# Fitting a minibinder to a CBS domain protein

A binding site that mixes oily and charged side chains poses a problem of balance. The binder has to cover leucines, valines and aromatic rings closely enough to exclude water, while giving nearby polar groups either a partner or access to solvent. The target here, a CBS domain containing protein from Gammaproteobacteria, presents such a surface across several helices and loops.

Target sequence: MNVSDIMSKTVHTVSPEETLAELRNIFAEVHYHHLLVEQDDLLVGIVSDRDVLAHLSPFAGTEQERACDRNLLELTVRDIMSDSIITIDPDTLIDCASILLLENHISCLPVVDESNRIVGILSWKDILQYHVYGIDNTLDC

The starting minibinder has 66 residues and two helices: SLSREELRRVLEASAEKLRELFKEFLEMFDEAERRGDHEAIRRIMEAMREDLRLFVAVKLRLRALQ

Here is the predicted structure of the unmutated complex.
Amino acid sequence: MNVSDIMSKTVHTVSPEETLAELRNIFAEVHYHHLLVEQDDLLVGIVSDRDVLAHLSPFAGTEQERACDRNLLELTVRDIMSDSIITIDPDTLIDCASILLLENHISCLPVVDESNRIVGILSWKDILQYHVYGIDNTLDC
Amino acid sequence: SLSREELRRVLEASAEKLRELFKEFLEMFDEAERRGDHEAIRRIMEAMREDLRLFVAVKLRLRALQ
Repeated sequence: MNVSDIMSKTVHTVSPEETLAELRNIFAEVHYHHLLVEQDDLLVGIVSDRDVLAHLSPFAGTEQERACDRNLLELTVRDIMSDSIITIDPDTLIDCASILLLENHISCLPVVDESNRIVGILSWKDILQYHVYGIDNTLDC
Repeated sequence: SLSREELRRVLEASAEKLRELFKEFLEMFDEAERRGDHEAIRRIMEAMREDLRLFVAVKLRLRALQ
């Protein structure tokens, strides 16, 4: 049972040139907590809603907002993203992907092909659904 | 101390209990998503991580008993 069997193939990506303000708006409208950063069809980074929150001023959008608070909204995805990314390929076994998530304390894994092009994303929910509905009575691997 | 066969049965029972718990987490997850409750989603995800960690450990120990 491979990652490609259960991964999400529709992946919301952002470019490195998008801003913190744009990320804030995207994360306000979606259920997922990570966005993959794509440039020229290649994975170049990952950014989380926690990364966005860490860079927001508590005064942004309030009556106490200053120019420096507004300037933080002009930070780009490239400025705040992580470019040290643990990825997997579509042929990775699901149990191995589960171990990677647990050992690295991460909640999703980008799925890339041999050319580092994004082909999917694997989340905790995907993993749980596999263990509930995709497991037979014998041990995997 | 447990025999190899007794330990295997205990681990298999634990795995079954955890699968039942995962079904409940998925239902709560779907409900929280429908109502847009992002804090509930985060709490469910954090709770699920520890149970999944235990499940993977149980599977690894079962494999070692072969």

All structures and effects described here come from computation, not from experiment. Each trial makes one substitution in the working design, meaning the best variant so far, and the substitution is carried forward only if it ranks higher.

## Trial 1: F55Y

What does adding a hydroxyl to F55, on the binder's second helix, do?

Prediction: The variant ranks about the same. Phenylalanine and tyrosine both rest against target H131, which binder R19 now touches too. The shared ring probably supplies the contact, with little help from the hydroxyl.

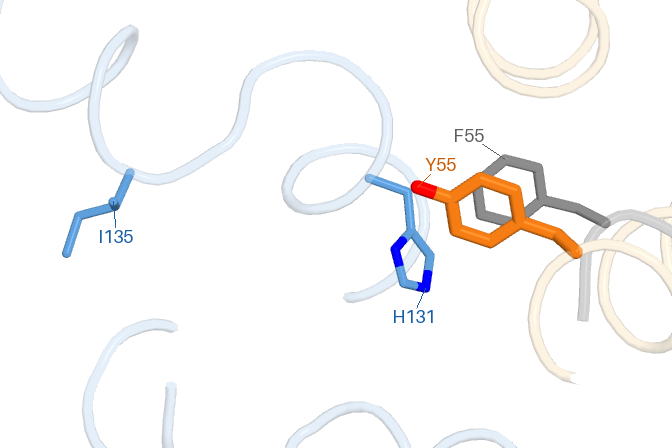
F55Y beside target H131 and I135, with the old side chain gray, the new one orange and target residues blue. The close-ups each come from a single predicted structure, whose polar contacts are dashed; the discussion ignores those that don't recur across predictions.

## Trial 2: L26D

How does aspartate compare with leucine at position 26 of the first helix?

Prediction: Predicted affinity decreases. Leucine nestles against target L128, Q129 and V132, whereas the aspartate cannot be placed reliably. A likely reason is that a short, charged side chain cannot reproduce leucine's fit on this largely nonpolar patch.

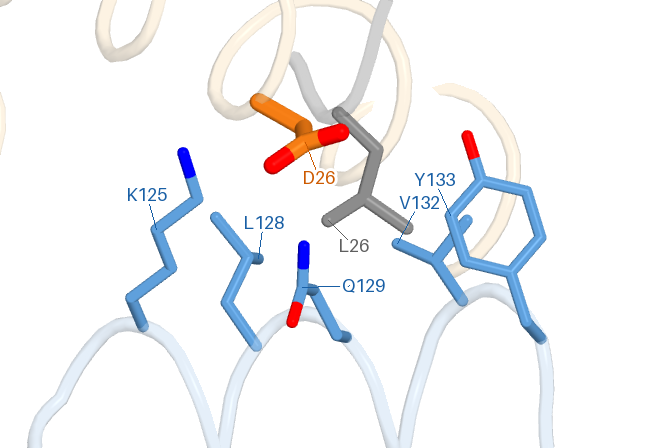
L26D with target K125, L128, Q129, V132 and Y133.

## Trial 3: R53M

What happens when R53, on the second helix, becomes an uncharged methionine?

Prediction: Predicted affinity is essentially unchanged. Either side chain lies against target L102, suggesting that arginine's hydrocarbon stem matters more here than its charge. Elsewhere, binder F29 shifts from target K125 to L128, and binder V56 meets target D95.

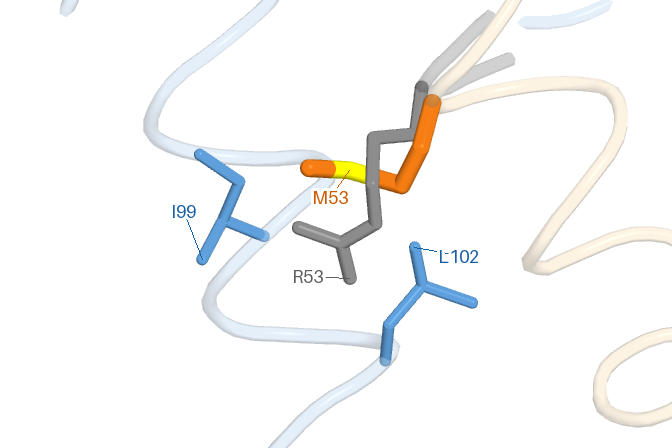
R53M near target I99 and L102, with the old binder superimposed on the new pose.

## Trial 4: M45Q

Does a polar glutamine in place of the second helix's M45 make a difference?

Prediction: The calculation has no clear preference. Methionine leans on target W124, while the glutamine's position is uncertain, so the contacts cannot explain the tie.

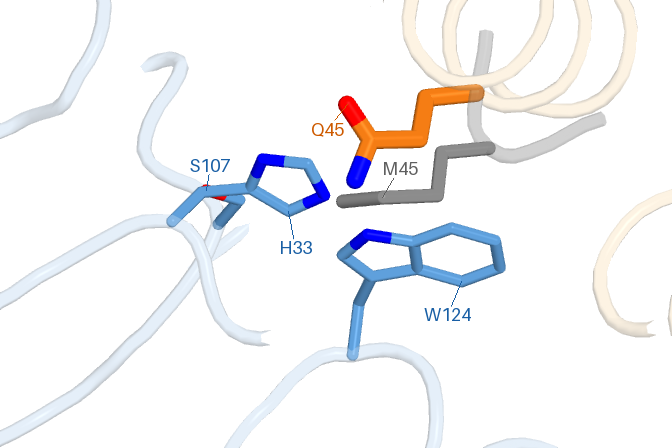
M45Q with target H33, S107 and W124.

## Trial 5: L52I

What comes of moving the branch point of L52, on the second helix?

Prediction: Isoleucine ranks level with leucine. It keeps the contact with target W124 and adds target L102 and L128, while binder F29 trades target K125 for L128. Rearranging the same nonpolar volume apparently reaches more neighbors without improving the overall fit.

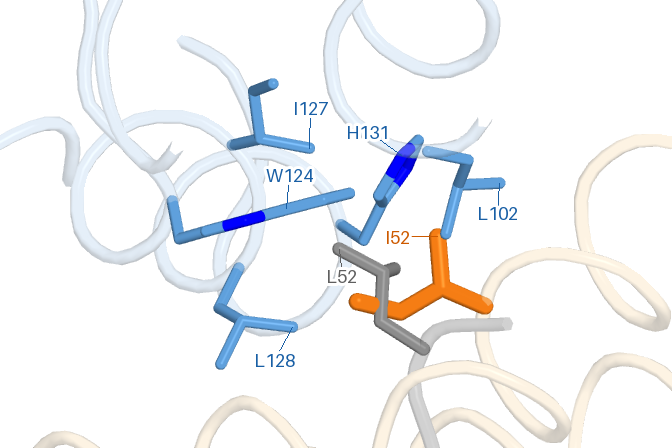
L52I among target L102, W124, I127, L128 and H131.

## Trial 6: R49T

How does the design respond when R49, on the second helix, shrinks to threonine?

Prediction: Little change in affinity is expected. Arginine only grazes target L102 and H105, and threonine only grazes target W124, so one marginal contact seems to replace another. Binder I41 also picks up target H33.

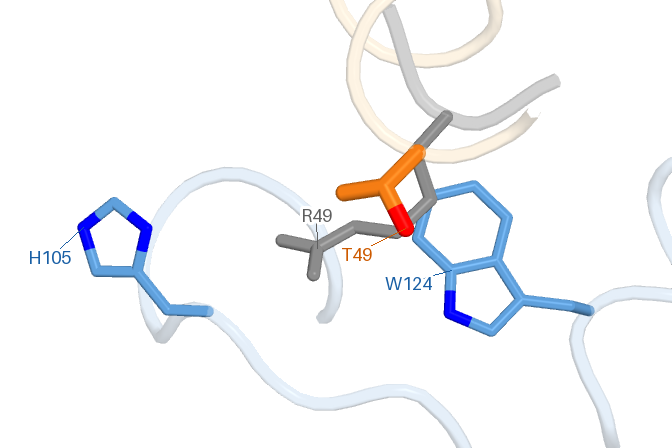
R49T beside target H105 and W124.

## Trial 7: Q66H

What if the binder ends in histidine instead of glutamine?

Prediction: The ranking hardly moves. Q66 lies beyond the second helix and just brushes target L139. The histidine has no dependable modelled position, but there was probably little interaction here to lose.

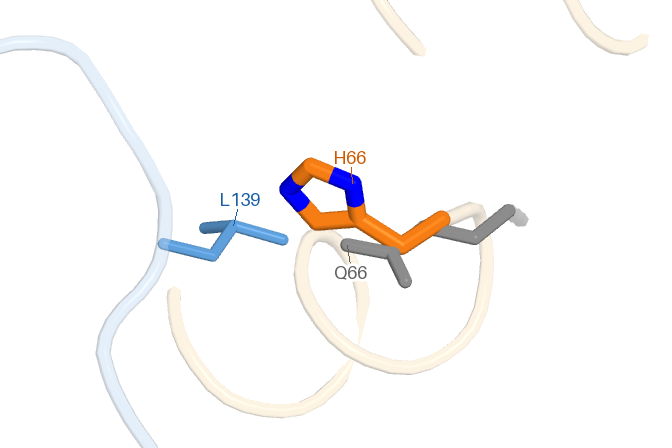
Q66H near target L139, with the variant overlaid on the earlier design's pose.

## Trial 8: L26M

How does methionine, another nonpolar residue, fare at binder position 26?

Prediction: The substitution is expected to reduce affinity. Leucine's contacts with target L128, Q129 and V132 give way to an uncertain arrangement. Since both aspartate and methionine fall short, the patch may need leucine's compact, branched shape as well as its oiliness.

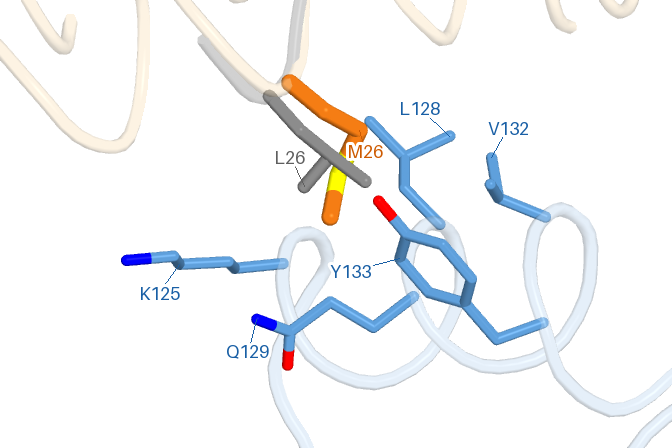
L26M overlaid on the earlier pose, with target K125, L128, Q129, V132 and Y133.

## Trial 9: F29Y

What does tyrosine do in place of F29 on the first helix?

Prediction: Computed affinity stays about where it was. Both rings lie against target K125, whose long hydrocarbon stem can suit an aromatic face with or without a hydroxyl. Binder R63 gains a contact with target L139, to no evident benefit.

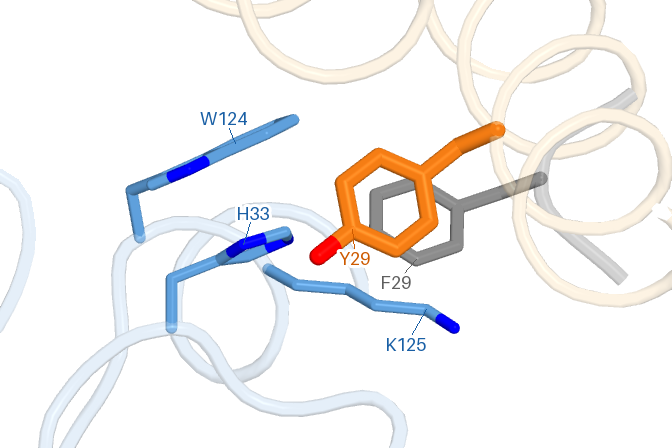
F29Y with target H33, W124 and K125.

## Trial 10: L62W

What is the effect of a bulky tryptophan at position 62, late in the second helix?

Prediction: It is neither favored nor disfavored. Leucine has no consistent partner, whereas tryptophan reaches target L139 and D140. Binder A15 also meets target L139, and binder V56 meets target I99. The structures do not show why these added contacts bring no gain.

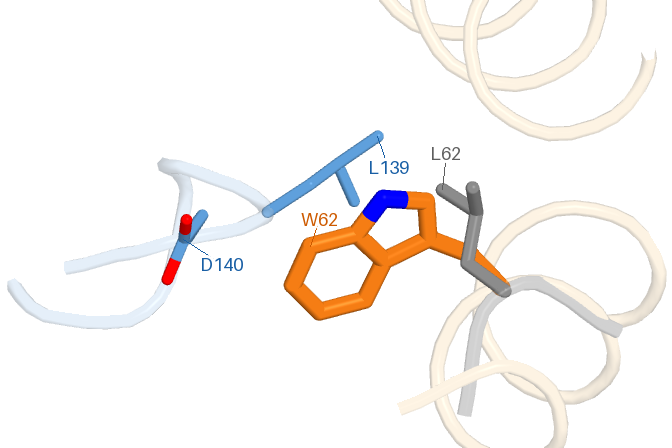
L62W by target L139 and D140, with the old binder superimposed on the new pose.

## Trial 11: K59L

What happens when the second helix's K59 gives up its charge to become leucine?

Prediction: Predicted affinity increases, and K59L enters the working design. Lysine forms a salt bridge with target D95, while leucine makes only a glancing contact with target H131, so the contacts alone do not explain the gain. Possibly the ion pair never repaid the cost of restraining and partly dehydrating a lysine.

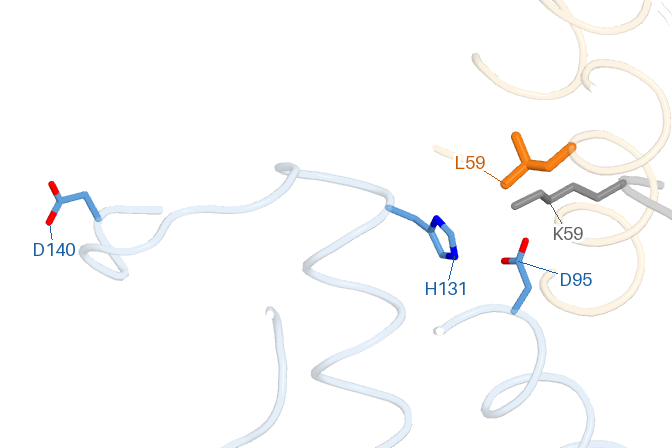
K59L with target D95, H131 and D140.

## Trial 12: L26F

How does an aromatic ring do at binder position 26?

Prediction: Phenylalanine ranks lower. In the working design, leucine sits among target L128, Q129, V132 and Y133, and no trustworthy placement emerges for its replacement. The rigid ring may be too large or too flat for a space that suits leucine.

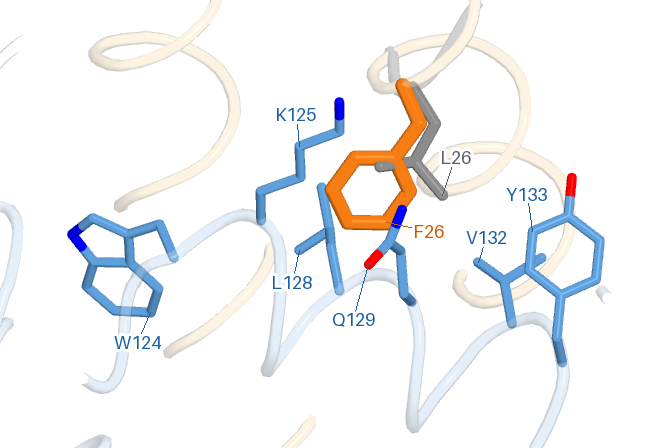
L26F overlaid on the earlier pose, with target W124, K125, L128, Q129, V132 and Y133.

## Trial 13: F29L

What follows from exchanging the ring of binder F29 for leucine?

Prediction: Expected affinity is much the same. Leucine loses the steady contact with target K125, and binder M48 leaves target W124. Meanwhile binder K23 gains target Y133, and binder V56 gains target L102. With tyrosine also tolerated, position 29 appears undemanding.

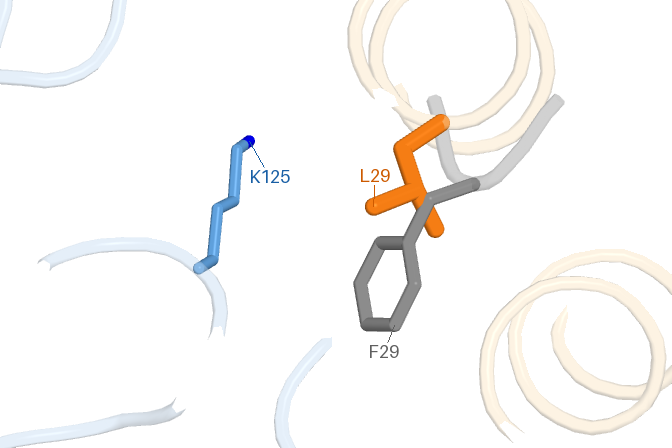
F29L next to target K125.

## Trial 14: L26A

What if binder L26 is trimmed to helix-friendly alanine?

Prediction: Predicted affinity is far lower. The resulting geometry is uncertain, but a methyl group could hardly span target L128, Q129, V132 and Y133 as leucine does. Taken with aspartate, methionine and phenylalanine, this suggests that the position needs nonpolar bulk of a particular size and shape.

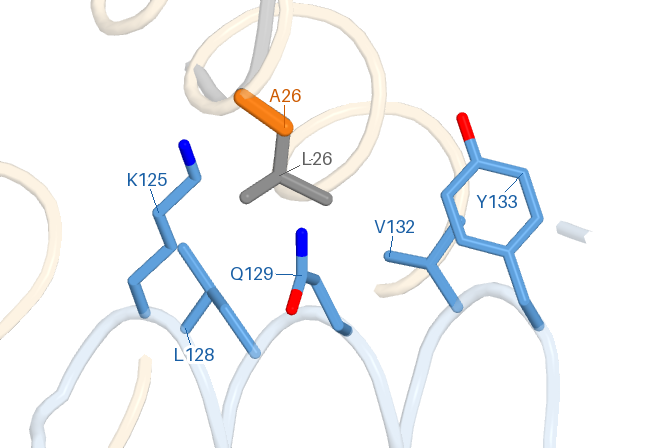
L26A overlaid on the earlier pose, with target K125, L128, Q129, V132 and Y133.

## Trial 15: L52F

How does phenylalanine compare with leucine at binder position 52?

Prediction: L52F is favored by the calculation and joins K59L in the working design. Leucine touches target W124 and L128; the ring keeps both and extends to target S98, L102 and I127. Because isoleucine made no difference earlier, the gain plausibly comes from a larger, flatter side chain filling this hydrophobic hollow. Binder K23, L26 and R49 also gain target Y133, K125 and W124, respectively, while binder H38 loses target H33.

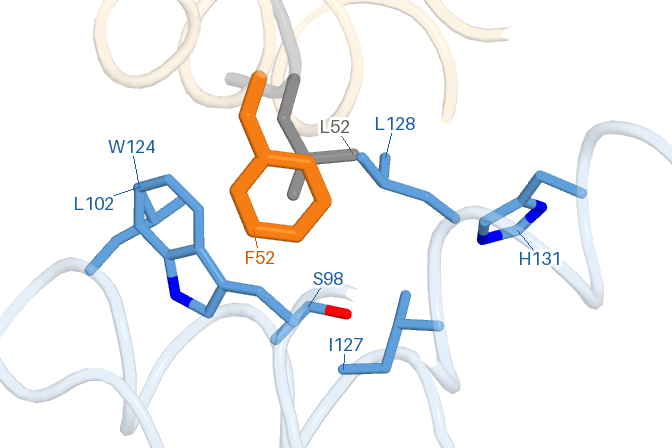
L52F among target S98, L102, W124, I127, L128 and H131.

## Trial 16: M45E

What does a negative charge do at binder position 45?

Prediction: Glutamate is expected to enhance affinity, and M45E is carried forward. In the working design, methionine merely skims target H33 and S107. Glutamate hydrogen-bonds to both and rests against target W124. Its carboxylate probably suits this polar rim, although the neutral result for glutamine came in an earlier design and does not isolate the role of charge.

Elsewhere, binder E33 settles against target H31 and K125, and binder H38 against target F27. Binder R49 and V56 lose target W124 and L102, respectively.

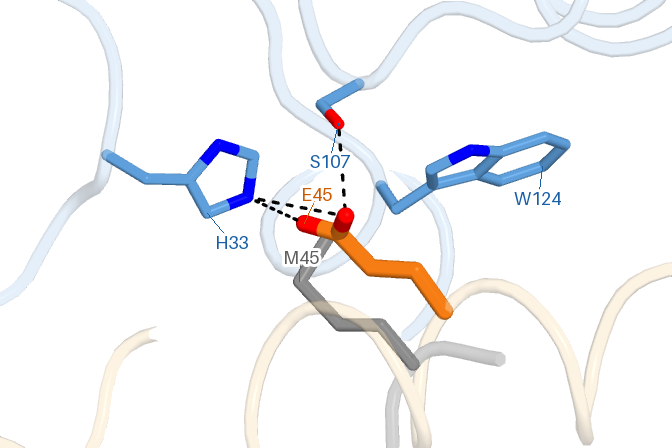
M45E with target H33, S107 and W124.

## Trial 17: L60R

What happens when L60, on the second helix, becomes arginine?

Prediction: The variant ranks higher, so the working design takes on L60R. Leucine has no lasting target contact and arginine scarcely reaches target I99, which leaves the gain largely unexplained. A charged side chain may simply suit a position at the water-exposed edge.

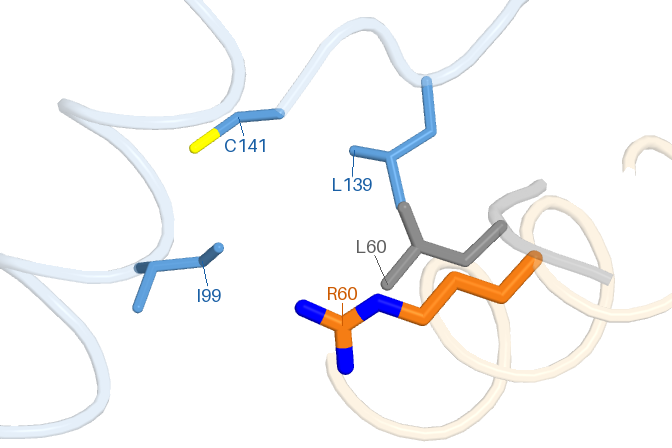
L60R near target I99, L139 and C141.

## Trial 18: E46D

Does it matter if E46, on the second helix, is shortened by one carbon?

Prediction: Modelled affinity holds steady. Neither acid engages the target consistently, and the charge is preserved. Binder H38 loses a hydrogen bond to the backbone of target F27 at no apparent cost.

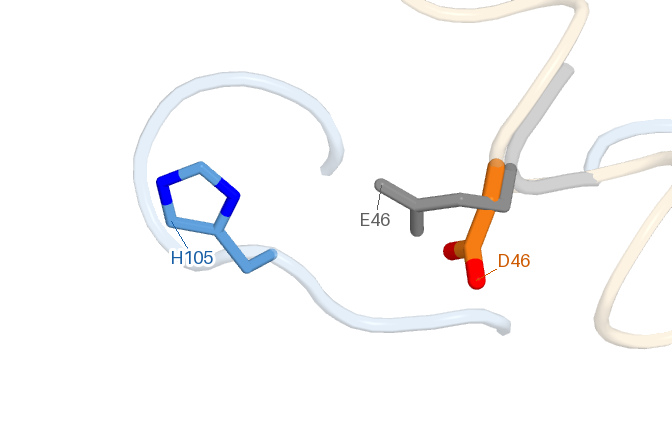
E46D with target H105.

## Trial 19: R49E

What does reversing the charge at binder position 49 do?

Prediction: The two designs rank about equally, and arginine stays. By now it lies against target L102 and H105. Glutamate keeps only the L102 contact, and binder E45 loses its hydrogen bond to target S107. Together with the threonine result, this suggests that position 49 does not depend on a positive charge.

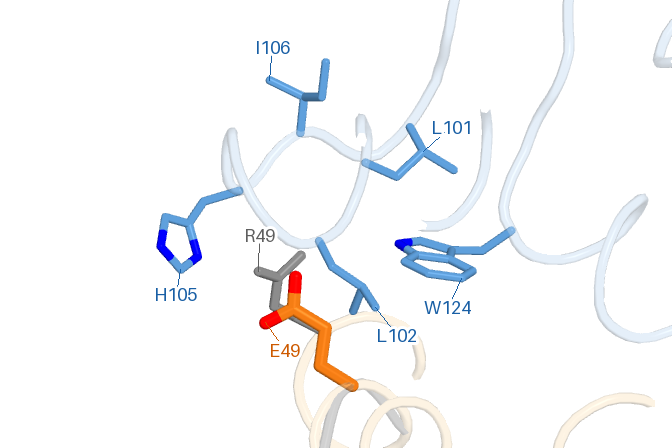
R49E among target L101, L102, H105, I106 and W124.

## The resulting design: M45E/L52F/K59L/L60R

The best design overall carries M45E/L52F/K59L/L60R. It ranks far higher than the start, and its interface is predicted with confidence.

Final sequence: SLSREELRRVLEASAEKLRELFKEFLEMFDEAERRGDHEAIRRIEEAMREDFRLFVAVLRRLRALQ

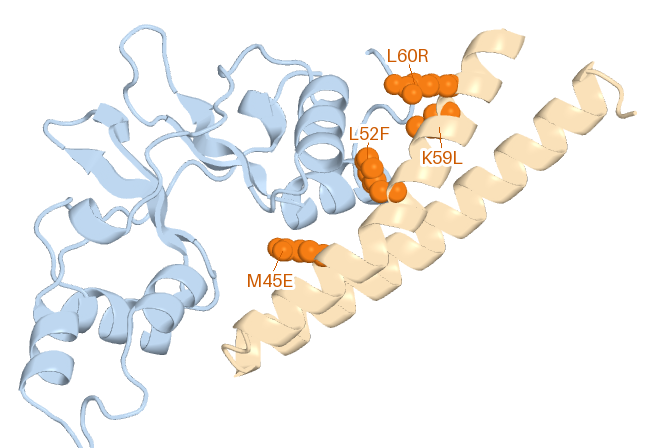
The whole final complex, with the target pale blue, the binder pale orange and side chains that differ from the start as orange spheres.

## What this target wants from a binder

The predictions favor a closely fitted nonpolar core against the target helix that runs from W124 to Y133. Binder position 26 wants leucine, which touches target K125, L128, Q129, V132 and Y133. Aspartate, methionine, phenylalanine and especially alanine are best avoided there. Binder position 52 does best with phenylalanine, which bridges that helix and target S98 and L102. The same leucine-to-phenylalanine change thus has opposite effects at two core positions, so bulk has to be matched to each site.

Around the core, the calculation favors glutamate at binder position 45, within hydrogen-bonding reach of target H33 and S107. The final model also pairs binder D30 and E33 with target K125, binder E39 with target R50, and binder R42 with target D49. Binder H38 hydrogen-bonds to target D49 and the backbone of target F27 and V30. Those five binder positions were not varied, so their individual worth is unknown.

Late in the second helix, the predictions prefer leucine to lysine at binder position 59 and arginine to leucine at 60, for reasons the contacts leave open. Binder positions 29, 46, 49, 53, 55, 62 and 66 tolerate the substitutions tried. Contacts alone are an unreliable guide on this target: tryptophan at binder position 62 adds them without raising predicted affinity, while leucine at 59 gives up a salt bridge and ranks higher.